# Redesigning a minibinder against a Legionella universal stress protein

The target is a Legionella universal stress protein, possibly one domain of it: MKHEHIVVAMDESDCSTLALNEAIKLTQELKAKLHVIHVVDETIFNQVDEYVEFDWLWNAHREFGKKILEKAEDRLRSEKFDFATHLIELKPNEGRLAEKIVTAAQSLRADLLVIGTHGRKGFSRLFLGSVAEKVIRTATMPVLLVREQKT

The starting binder has 83 residues: DDLANGKRVAGLSRADVMDILEKGFLDFEEMKRYSYDVLVENGISEEDAQEIIDAVAAEVDEDEPNASMRFIIALLRALKRRQ

Modelled complex:
């Protein structure tokens, strides 16, 4: 299998930072291009009913997503491989977060999708986070799950 | 723009919100502590600030996607209800 495109999905979690670290190692070894994606999920506002200014919150949400990608870019600046970052918006009628991650990876022609399993707190080694579980059920490309190592 | 220039929602500026979110990027506990400080700086009593942060944190599962943003949404709603 030729590995031309590796996609890593990032969010604010420690697991996604670990996922980025593993994706960097693989990109170097496979001489691939690394795509870092972050999905700004507009659907979290579906259940917010009143007294919250949507445009104000949406702009904050988007700006926060840009900062996530900026931190990834800062990490990647010293690397000697091709990379790109992608801020992706999930609109209310486009399904759910996991589906958007898979669709974005498909659009980028990913040979490998790298994701974290979930955040640490409340997590047992027997559970996957809900997003990771849905991604592995629907992905059409190989998925690398990165988890935090125990002691 | 008006978000950057001091428009406040429920007593918080956009800068307050972005600073809170940035604290939560790698450490949800630091986000909670910083949010407490922001509330006190904005004139909320220490007792009320702690009560608000505890209630807001209880609504948010930090292991689910968008935990920091969901914390902000819950915080703004809690502050609105006080008005």
């Amino acid at each position: 299998m030729k590995h031309e495109h590796i996609v890593v999905a990032m969010d604010e979690s420690d697991c996604s930072t670990l996922a980025l670290n593993e994706a960097i190692k693989l990109t170097q070894e496979l001489k691939a291009k690394l795509h870092v994606i972050h999905v700004v999920d507009e659907t979290i506002f579906n259940q917010v009913d009143e007294y919250v200014e949507f445009d104000w919150l949406w702009n904050a949400h988007r700006e926060f997503g840009k900062k996530i990608l900026e931190k990834a870019e800062d990490r990647l600046r010293s690397e000697k491989f091709d990379f790109a970052t992608h801020l992706i918006e999930l609109k209310p009628n486009e399904g759910r977060l996991a589906e958007k991650i898979v669709t974005a990876a498909q659009s980028l022609r990913a040979d490998l999708l790298v994701i974290g399993t979930h955040g640490r707190k409340g997590f047992s080694r027997l559970f996957l986070g809900s997003v990771a579980e849905k991604v592995i059920r629907t992905a059409t490309m190989p998925v690398l799950l990165v988890r935090e190592q125990k002691t | 723009d008006d978000l950057a220039n001091g428009k406040r929602v429920a007593g918080l500026s956009r800068a307050d919100v972005m600073d809170i979110l940035e604290k939560g990027f790698l450490d949800f506990e630091e986000m909670k502590r910083y949010s407490y400080d922001v509330l006190v700086e904005n004139g909320i009593s220490e007792e009320d600030a702690q009560e608000i942060i505890d209630a807001v944190a209880a609504e948010v599962d930090e292991d689910e996607p968008n935990a920091s943003m969901r914390f902000i949404i819950a915080l703004l709603r809690a502050l609105k209800r006080r008005q």

All structures and binding outcomes here come from a model, and none has been measured.

The site has a hydrophobic face that includes target Ile44, Phe45, Trp56, Leu57 and Phe64, bordered by charged residues such as Glu12, Lys67 and Arg120. The binder meets it mainly with helix 1, helix 4 and the loop before each. Every change is to the binder, and each step is compared with the baseline, the best design so far.

## Step 1: p.Ile72Arg and p.Ile73Val

On helix 4, Ile72 grazes target Leu57, and Ile73 rests against target Ile44 and Phe45. The variant is predicted to bind far more weakly and is dropped. It has no reliable pose to inspect, but adding charge and trimming a side chain beside a hydrophobic patch could both hurt.

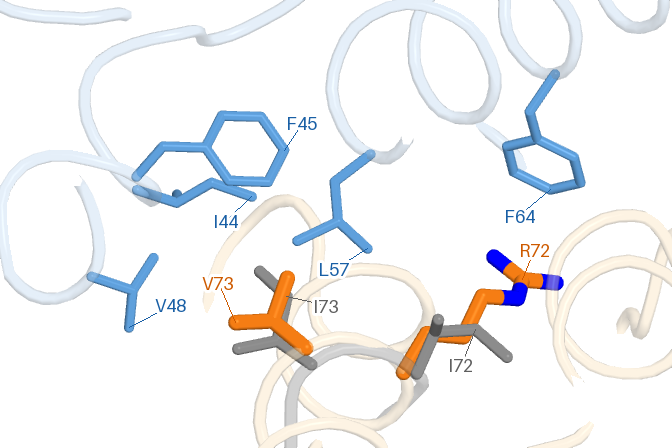
Changes p.Ile72Arg and p.Ile73Val (old side chains gray, new orange) near target Ile44, Phe45 and Leu57 (blue). Throughout, dashed lines are the polar contacts of just the one model drawn; the text counts only contacts that most of the models share.

## Step 2: p.Phe25Glu and p.Glu62Tyr

Phe25 on helix 1 touches target Glu12, Phe64, Ile68 and Lys71, while loop residue Glu62 pairs with target Lys121. The score is about level, so the baseline stays. Glu25 forms a salt bridge to target Lys71, whereas Tyr62 only leans on Lys121, so gains and losses may cancel.

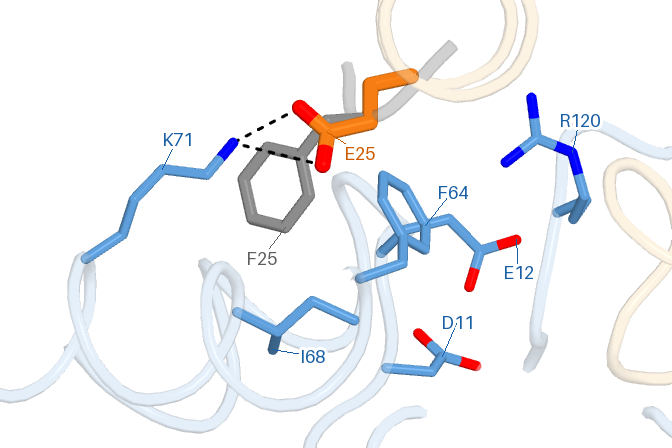
Change p.Phe25Glu with target Glu12, Phe64 and Lys71.

## Step 3: p.Ala58Glu and p.Asn66Tyr

Ala58 on helix 3 has no lasting target contact, and loop residue Asn66 touches target Ile44. This pair outperforms in silico and becomes the baseline. Tyr66 hydrogen-bonds to the target's Val39 backbone and lies against its Asp41, Ile44, His61 and Leu97. Glu58 stays off the interface, so the ring filling a pocket is the likelier explanation, though this step cannot separate them.

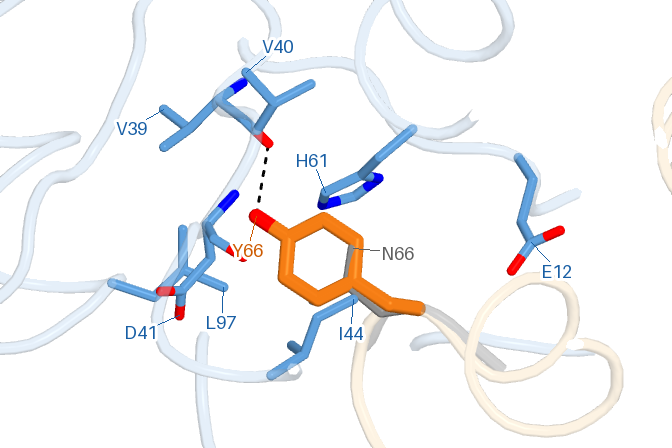
Change p.Asn66Tyr among target Val39, Asp41, Ile44, His61 and Leu97.

## Step 4: p.Ser13Thr and p.Ile73Asn

Loop residue Ser13 brushes target Trp56, and Ile73 covers target Ile44, Phe45 and Leu57. The changes are predicted to weaken binding greatly and are discarded. Thr13 sits much as serine does, but Asn73 only skims the hydrophobic patch, probably a poor setting for a polar amide.

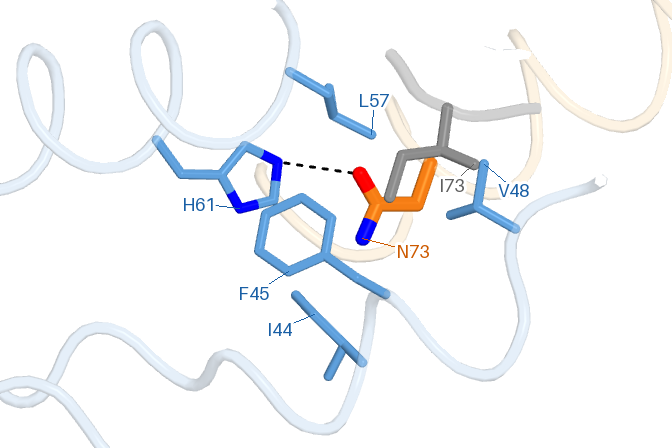
Change p.Ile73Asn facing target Ile44, Phe45 and Leu57.

## Step 5: p.Ser13Tyr and p.Arg77Tyr

Ser13 lies at the edge of target Trp56, and Arg77 on helix 4 hydrogen-bonds to the backbone of target Gln47. The variant is inferior by the score and is set aside. Tyr13 finds no steady partner, and Tyr77 trades the hydrogen bond for contact with target Tyr51. That trade, or reduced packing by binder Met18, may be the cost.

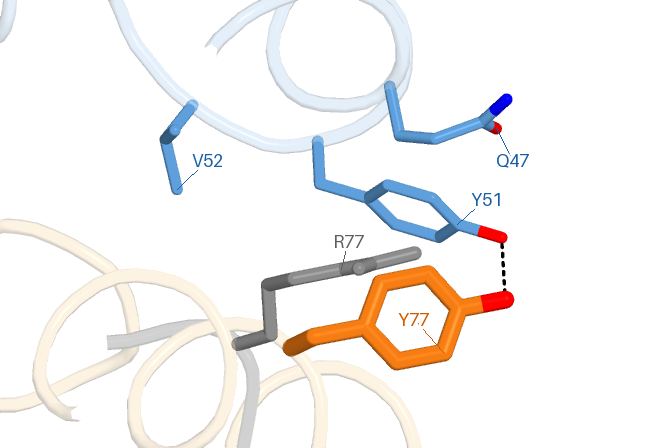
Change p.Arg77Tyr beside target Gln47 and Tyr51.

## Step 6: p.Tyr66Asn and p.Met69Thr

Tyr66 fills its pocket, and Met69 on helix 4 contacts target Ile44, Phe45 and His61. Predicted binding is much weaker, so neither change is kept. Thr69 retains those neighbours and adds a hydrogen bond to His61, while Asn66 reaches only Ile44. The vacated pocket probably contributes.

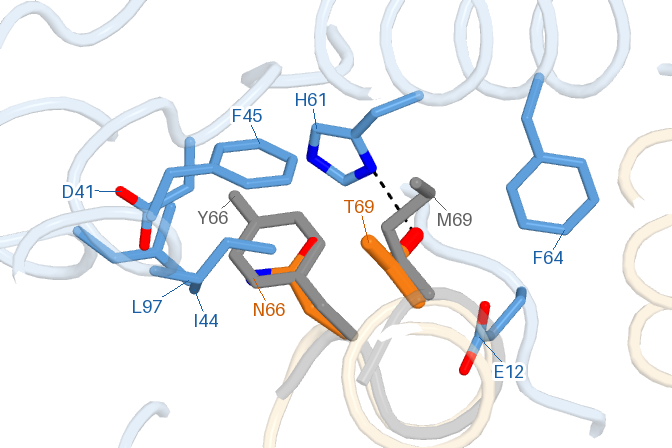
Changes p.Tyr66Asn and p.Met69Thr with target Ile44, Phe45 and His61.

## Step 7: p.Asp63Ser

Loop residue Asp63 lightly touches target Arg120 and Phe123. Predicted binding is essentially unchanged, and the baseline stands. Ser63 just reaches target Lys121, suggesting a peripheral side chain.

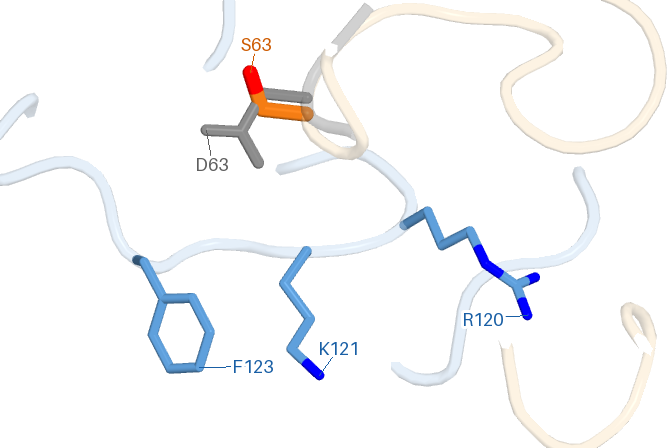
Change p.Asp63Ser near target Arg120, Lys121 and Phe123.

## Step 8: p.Met18Arg and p.Asp27Glu

Met18 on helix 1 lies across target Ala60, Glu63, Phe64 and Lys67, and loop residue Asp27 grazes target Arg120. The pair underperforms badly in silico and is dropped. No dependable pose emerges, but arginine plausibly brings charge into a packed site beside target Lys67.

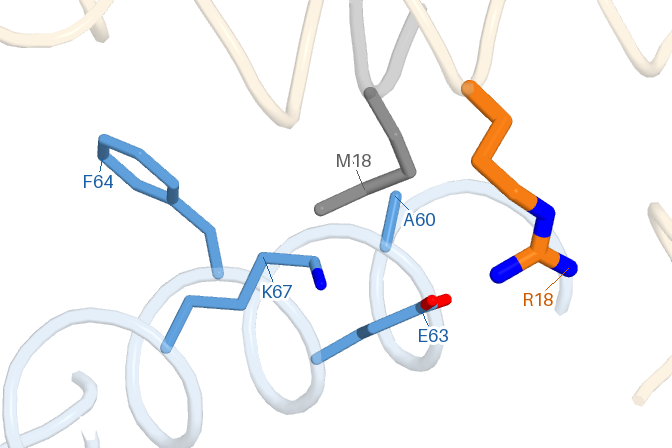
Change p.Met18Arg overlaid on the earlier pose, with target Ala60, Glu63, Phe64 and Lys67.

## Step 9: p.Glu22Asp and p.Arg77Lys

Glu22 on helix 1 forms a salt bridge with target Lys67, and Arg77 bonds to the target's Gln47 backbone. The variant roughly ties with the baseline, which stays. Asp22 keeps the bridge, while Lys77 merely brushes Gln47, so that hydrogen bond looks dispensable.

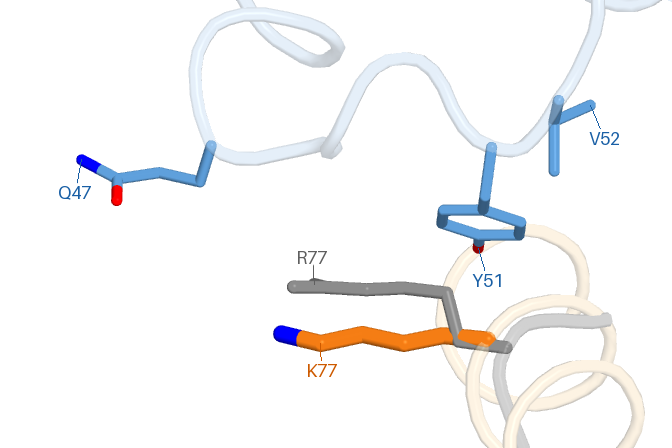
Change p.Arg77Lys beside target Gln47 and Tyr51.

## Step 10: p.Tyr66Arg

Tyr66 sits among target Val39, Asp41, Ile44, His61 and Leu97. Arginine is predicted to weaken binding sharply, so tyrosine stays. Arg66 pairs with Asp41 but gives up the rest of the pocket. A salt bridge apparently cannot replace the ring's packing and its hydrogen bond to the backbone.

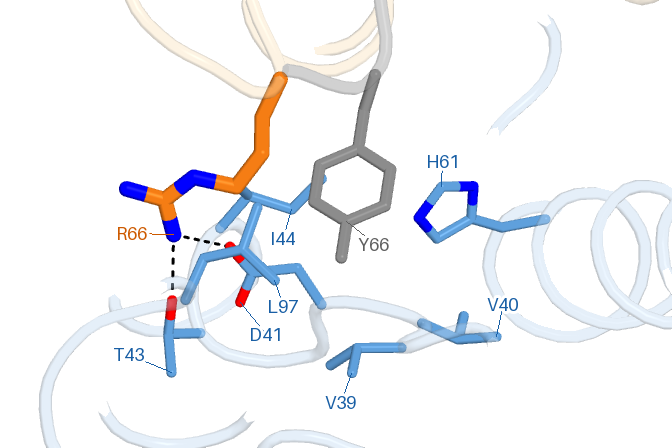
Change p.Tyr66Arg among target Val39, Asp41 and His61.

## Step 11: p.Leu21Ala and p.Phe25Ala

Both helix 1 residues touch target Phe64, and Phe25 extends to target Glu12, Ile68 and Lys71. The variant underperforms in silico and is discarded. Ala21 still meets Phe64, but Ala25 touches only Glu12, probably leaving the hydrophobic surface less well covered.

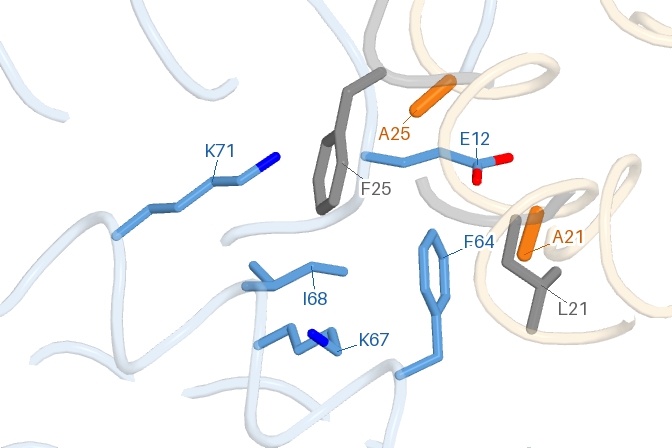
Changes p.Leu21Ala and p.Phe25Ala with target Glu12, Phe64 and Ile68.

## Step 12: p.Phe25Leu

Phe25 spans target Glu12, Phe64, Ile68 and Lys71. With leucine the design is predicted to bind more tightly, making it the new baseline. Leu25 keeps Glu12 and Phe64, while binder Ser68 gains contact with target Phe64 and binder Met69 with target Ala60. A smaller hydrophobic side chain may let helix 4 settle closer.

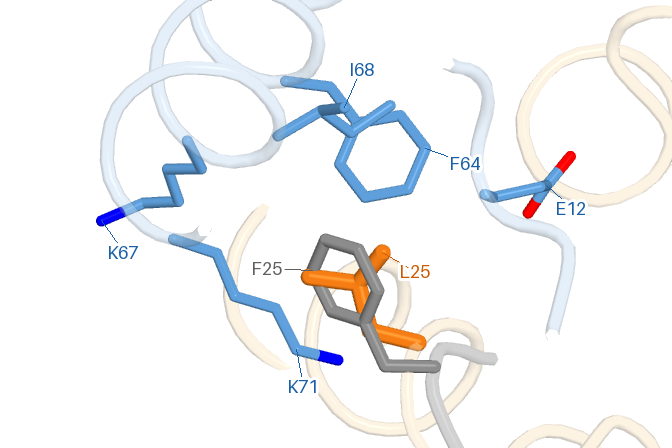
Change p.Phe25Leu with target Glu12, Phe64, Ile68 and Lys71.

## Step 13: p.Lys7Leu and p.Ser68Ala

Loop residue Lys7 skims target Trp56, and Ser68 on helix 4 hydrogen-bonds to target Glu12 through backbone and side chain. The result is far inferior by the score and is dropped. Leu7 rests on Trp56, and Ala68 keeps the backbone bond. The missing hydroxyl is the likely cost, although neither change is tested alone.

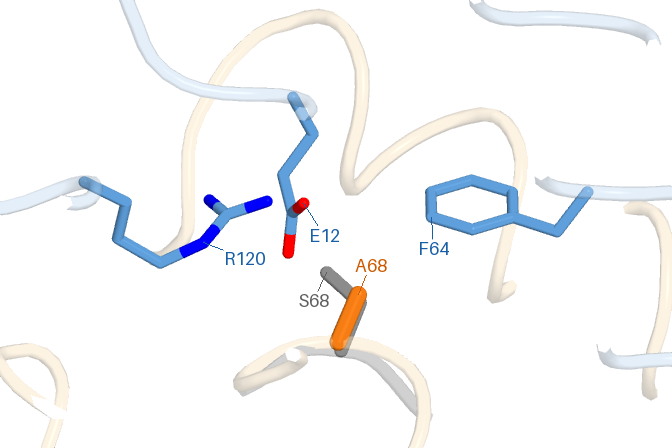
Change p.Ser68Ala near target Glu12 and Phe64.

## Step 14: p.Val9Leu and p.Gly24Asp

Loop residue Val9 touches target Trp56, and the backbone of Gly24 on helix 1 bonds to target Arg120. These changes are predicted to weaken binding and are not kept. Leu9 adds contact with target Glu53. Asp24 pairs with Arg120 but crowds target Glu12, which loses its hydrogen bonds to binder Ala67 and Ser68, plausibly through charge repulsion.

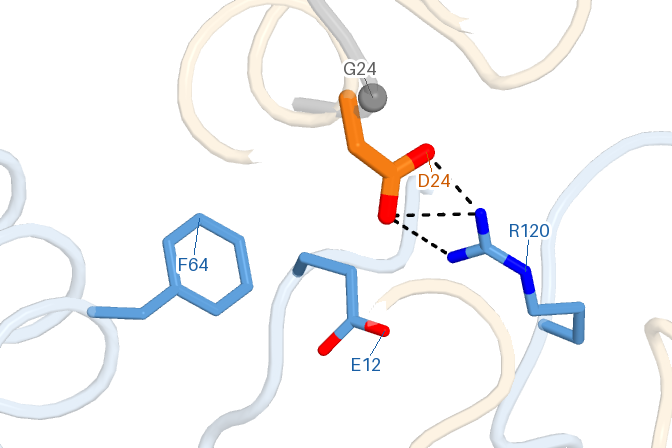
Change p.Gly24Asp with target Glu12 and Arg120.

## Step 15: p.Arg14Tyr and p.Glu41Arg

Arg14 on helix 1 leans on target Trp56, while Glu41 on helix 2 has no steady target partner. The variant is superior by the score, and both changes enter the baseline. Tyr14 lies against target Trp56, Asn59 and Ala60, hydrogen-bonding to the backbone at Asn59 and Ala60. Binder Arg41 stays clear, so the tyrosine probably matters more.

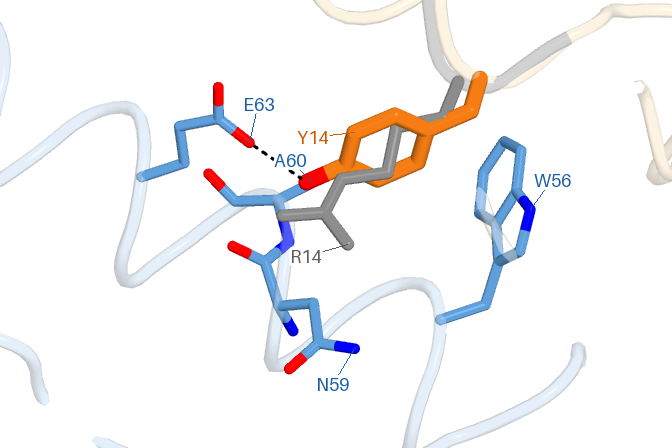
Change p.Arg14Tyr against target Trp56, Asn59 and Ala60.

## Step 16: p.Asp27Glu and p.Arg81Lys

Asp27 grazes target Arg120, and Arg81 on helix 4 makes no lasting contact. The pair performs about equally in silico, leaving the baseline in place. Both new residues remain peripheral, which points to p.Met18Arg as the likely problem in step 8.

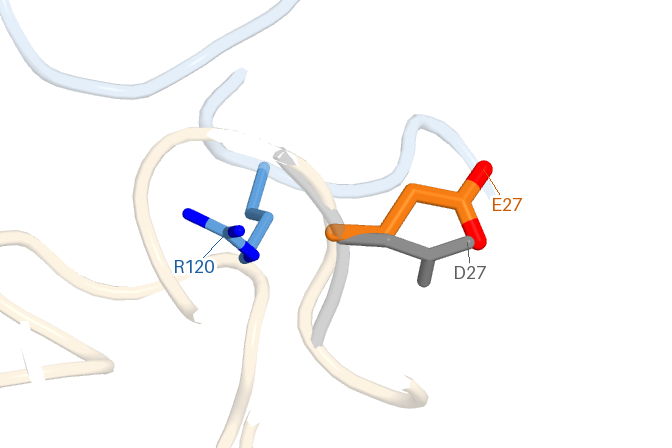
Change p.Asp27Glu beside target Arg120.

## Step 17: p.Gly24Gln

Gly24 meets target Arg120 through a backbone hydrogen bond. The glutamine variant is predicted to bind more weakly, so glycine stays. Gln24 bonds to Arg120 and adds contact with target Glu12 and Phe64. These contacts do not explain the loss, though space may be tight.

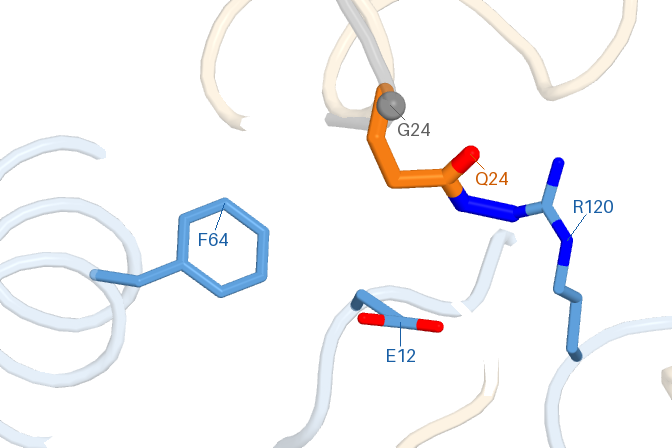
Change p.Gly24Gln among target Glu12, Phe64 and Arg120.

## Step 18: p.Tyr14Asn and p.Met18Asn

Tyr14 covers target Trp56, Asn59 and Ala60, and Met18 covers target Ala60, Glu63 and Lys67. The pair underperforms in silico and is discarded. Asn14 touches and bonds to Trp56 alone, and Asn18 loses steady contact. Short amides seem unable to cover this target helix.

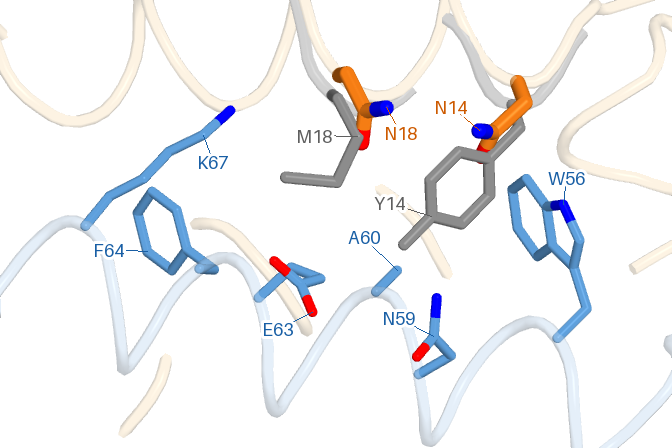
Changes p.Tyr14Asn and p.Met18Asn along target Trp56, Ala60 and Lys67.

## Step 19: p.Tyr14Arg and p.Leu25Phe

Tyr14 bonds to the target backbone at Asn59 and Ala60, and Leu25 touches target Glu12 and Phe64. Restoring the starting residues is predicted to weaken binding, so the baseline holds. Arg14 lacks those bonds, and Phe25 regains target Ile68 and Lys71 while binder Met69 loses target Ala60. This fits a reversal of the earlier gains.

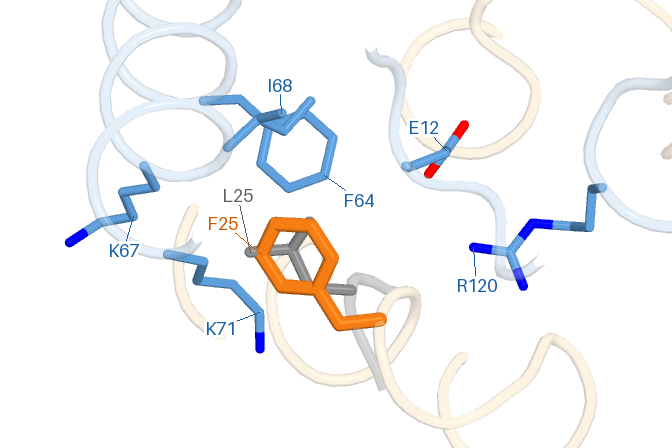
Change p.Leu25Phe with target Phe64, Ile68 and Lys71.

## The final design

The best design comes from step 15 and carries p.Arg14Tyr, p.Phe25Leu, p.Glu41Arg, p.Ala58Glu and p.Asn66Tyr. It far outperforms the start in silico, with a confidently modelled interface.

Its sequence is: DDLANGKRVAGLSYADVMDILEKGLLDFEEMKRYSYDVLVRNGISEEDAQEIIDAVAEEVDEDEPYASMRFIIALLRALKRRQ

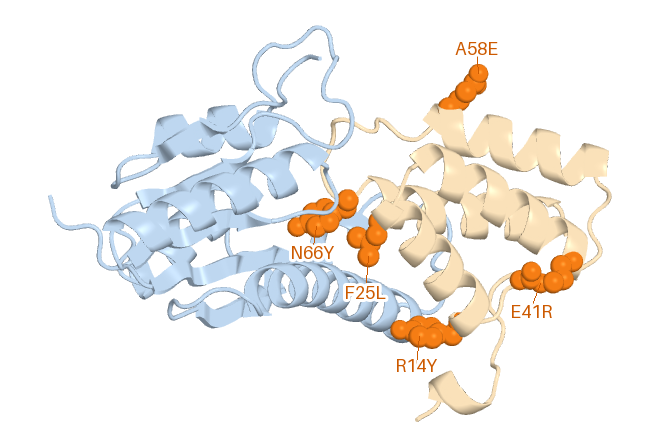
The final complex, with the target pale blue, the binder pale orange and side chains that differ from the start as orange spheres.

## What this target wants

The predictions favor tyrosine at binder positions 66 and 14, where it combines ring packing with hydrogen bonds to the target backbone. They favor hydrophobic side chains between these anchors: binder Met69 and Ile73 over target Ile44 and Phe45, and binder Met18, Leu21 and Leu25 along the helix bearing target Phe64. At position 25, leucine scores above phenylalanine despite its shorter reach. Around target Glu12 and Arg120, they favor binder Ser68 and Gly24.

The models argue against polar or charged replacements at binder positions 18 and 73, arginine at 66, and aspartate or glutamine at 24. The evidence is most direct at 24, 25 and 66, where single changes are tested, while the other preferences rest on paired changes and contacts. Modest swaps at binder positions 22, 27, 63, 77 and 81 make little predicted difference.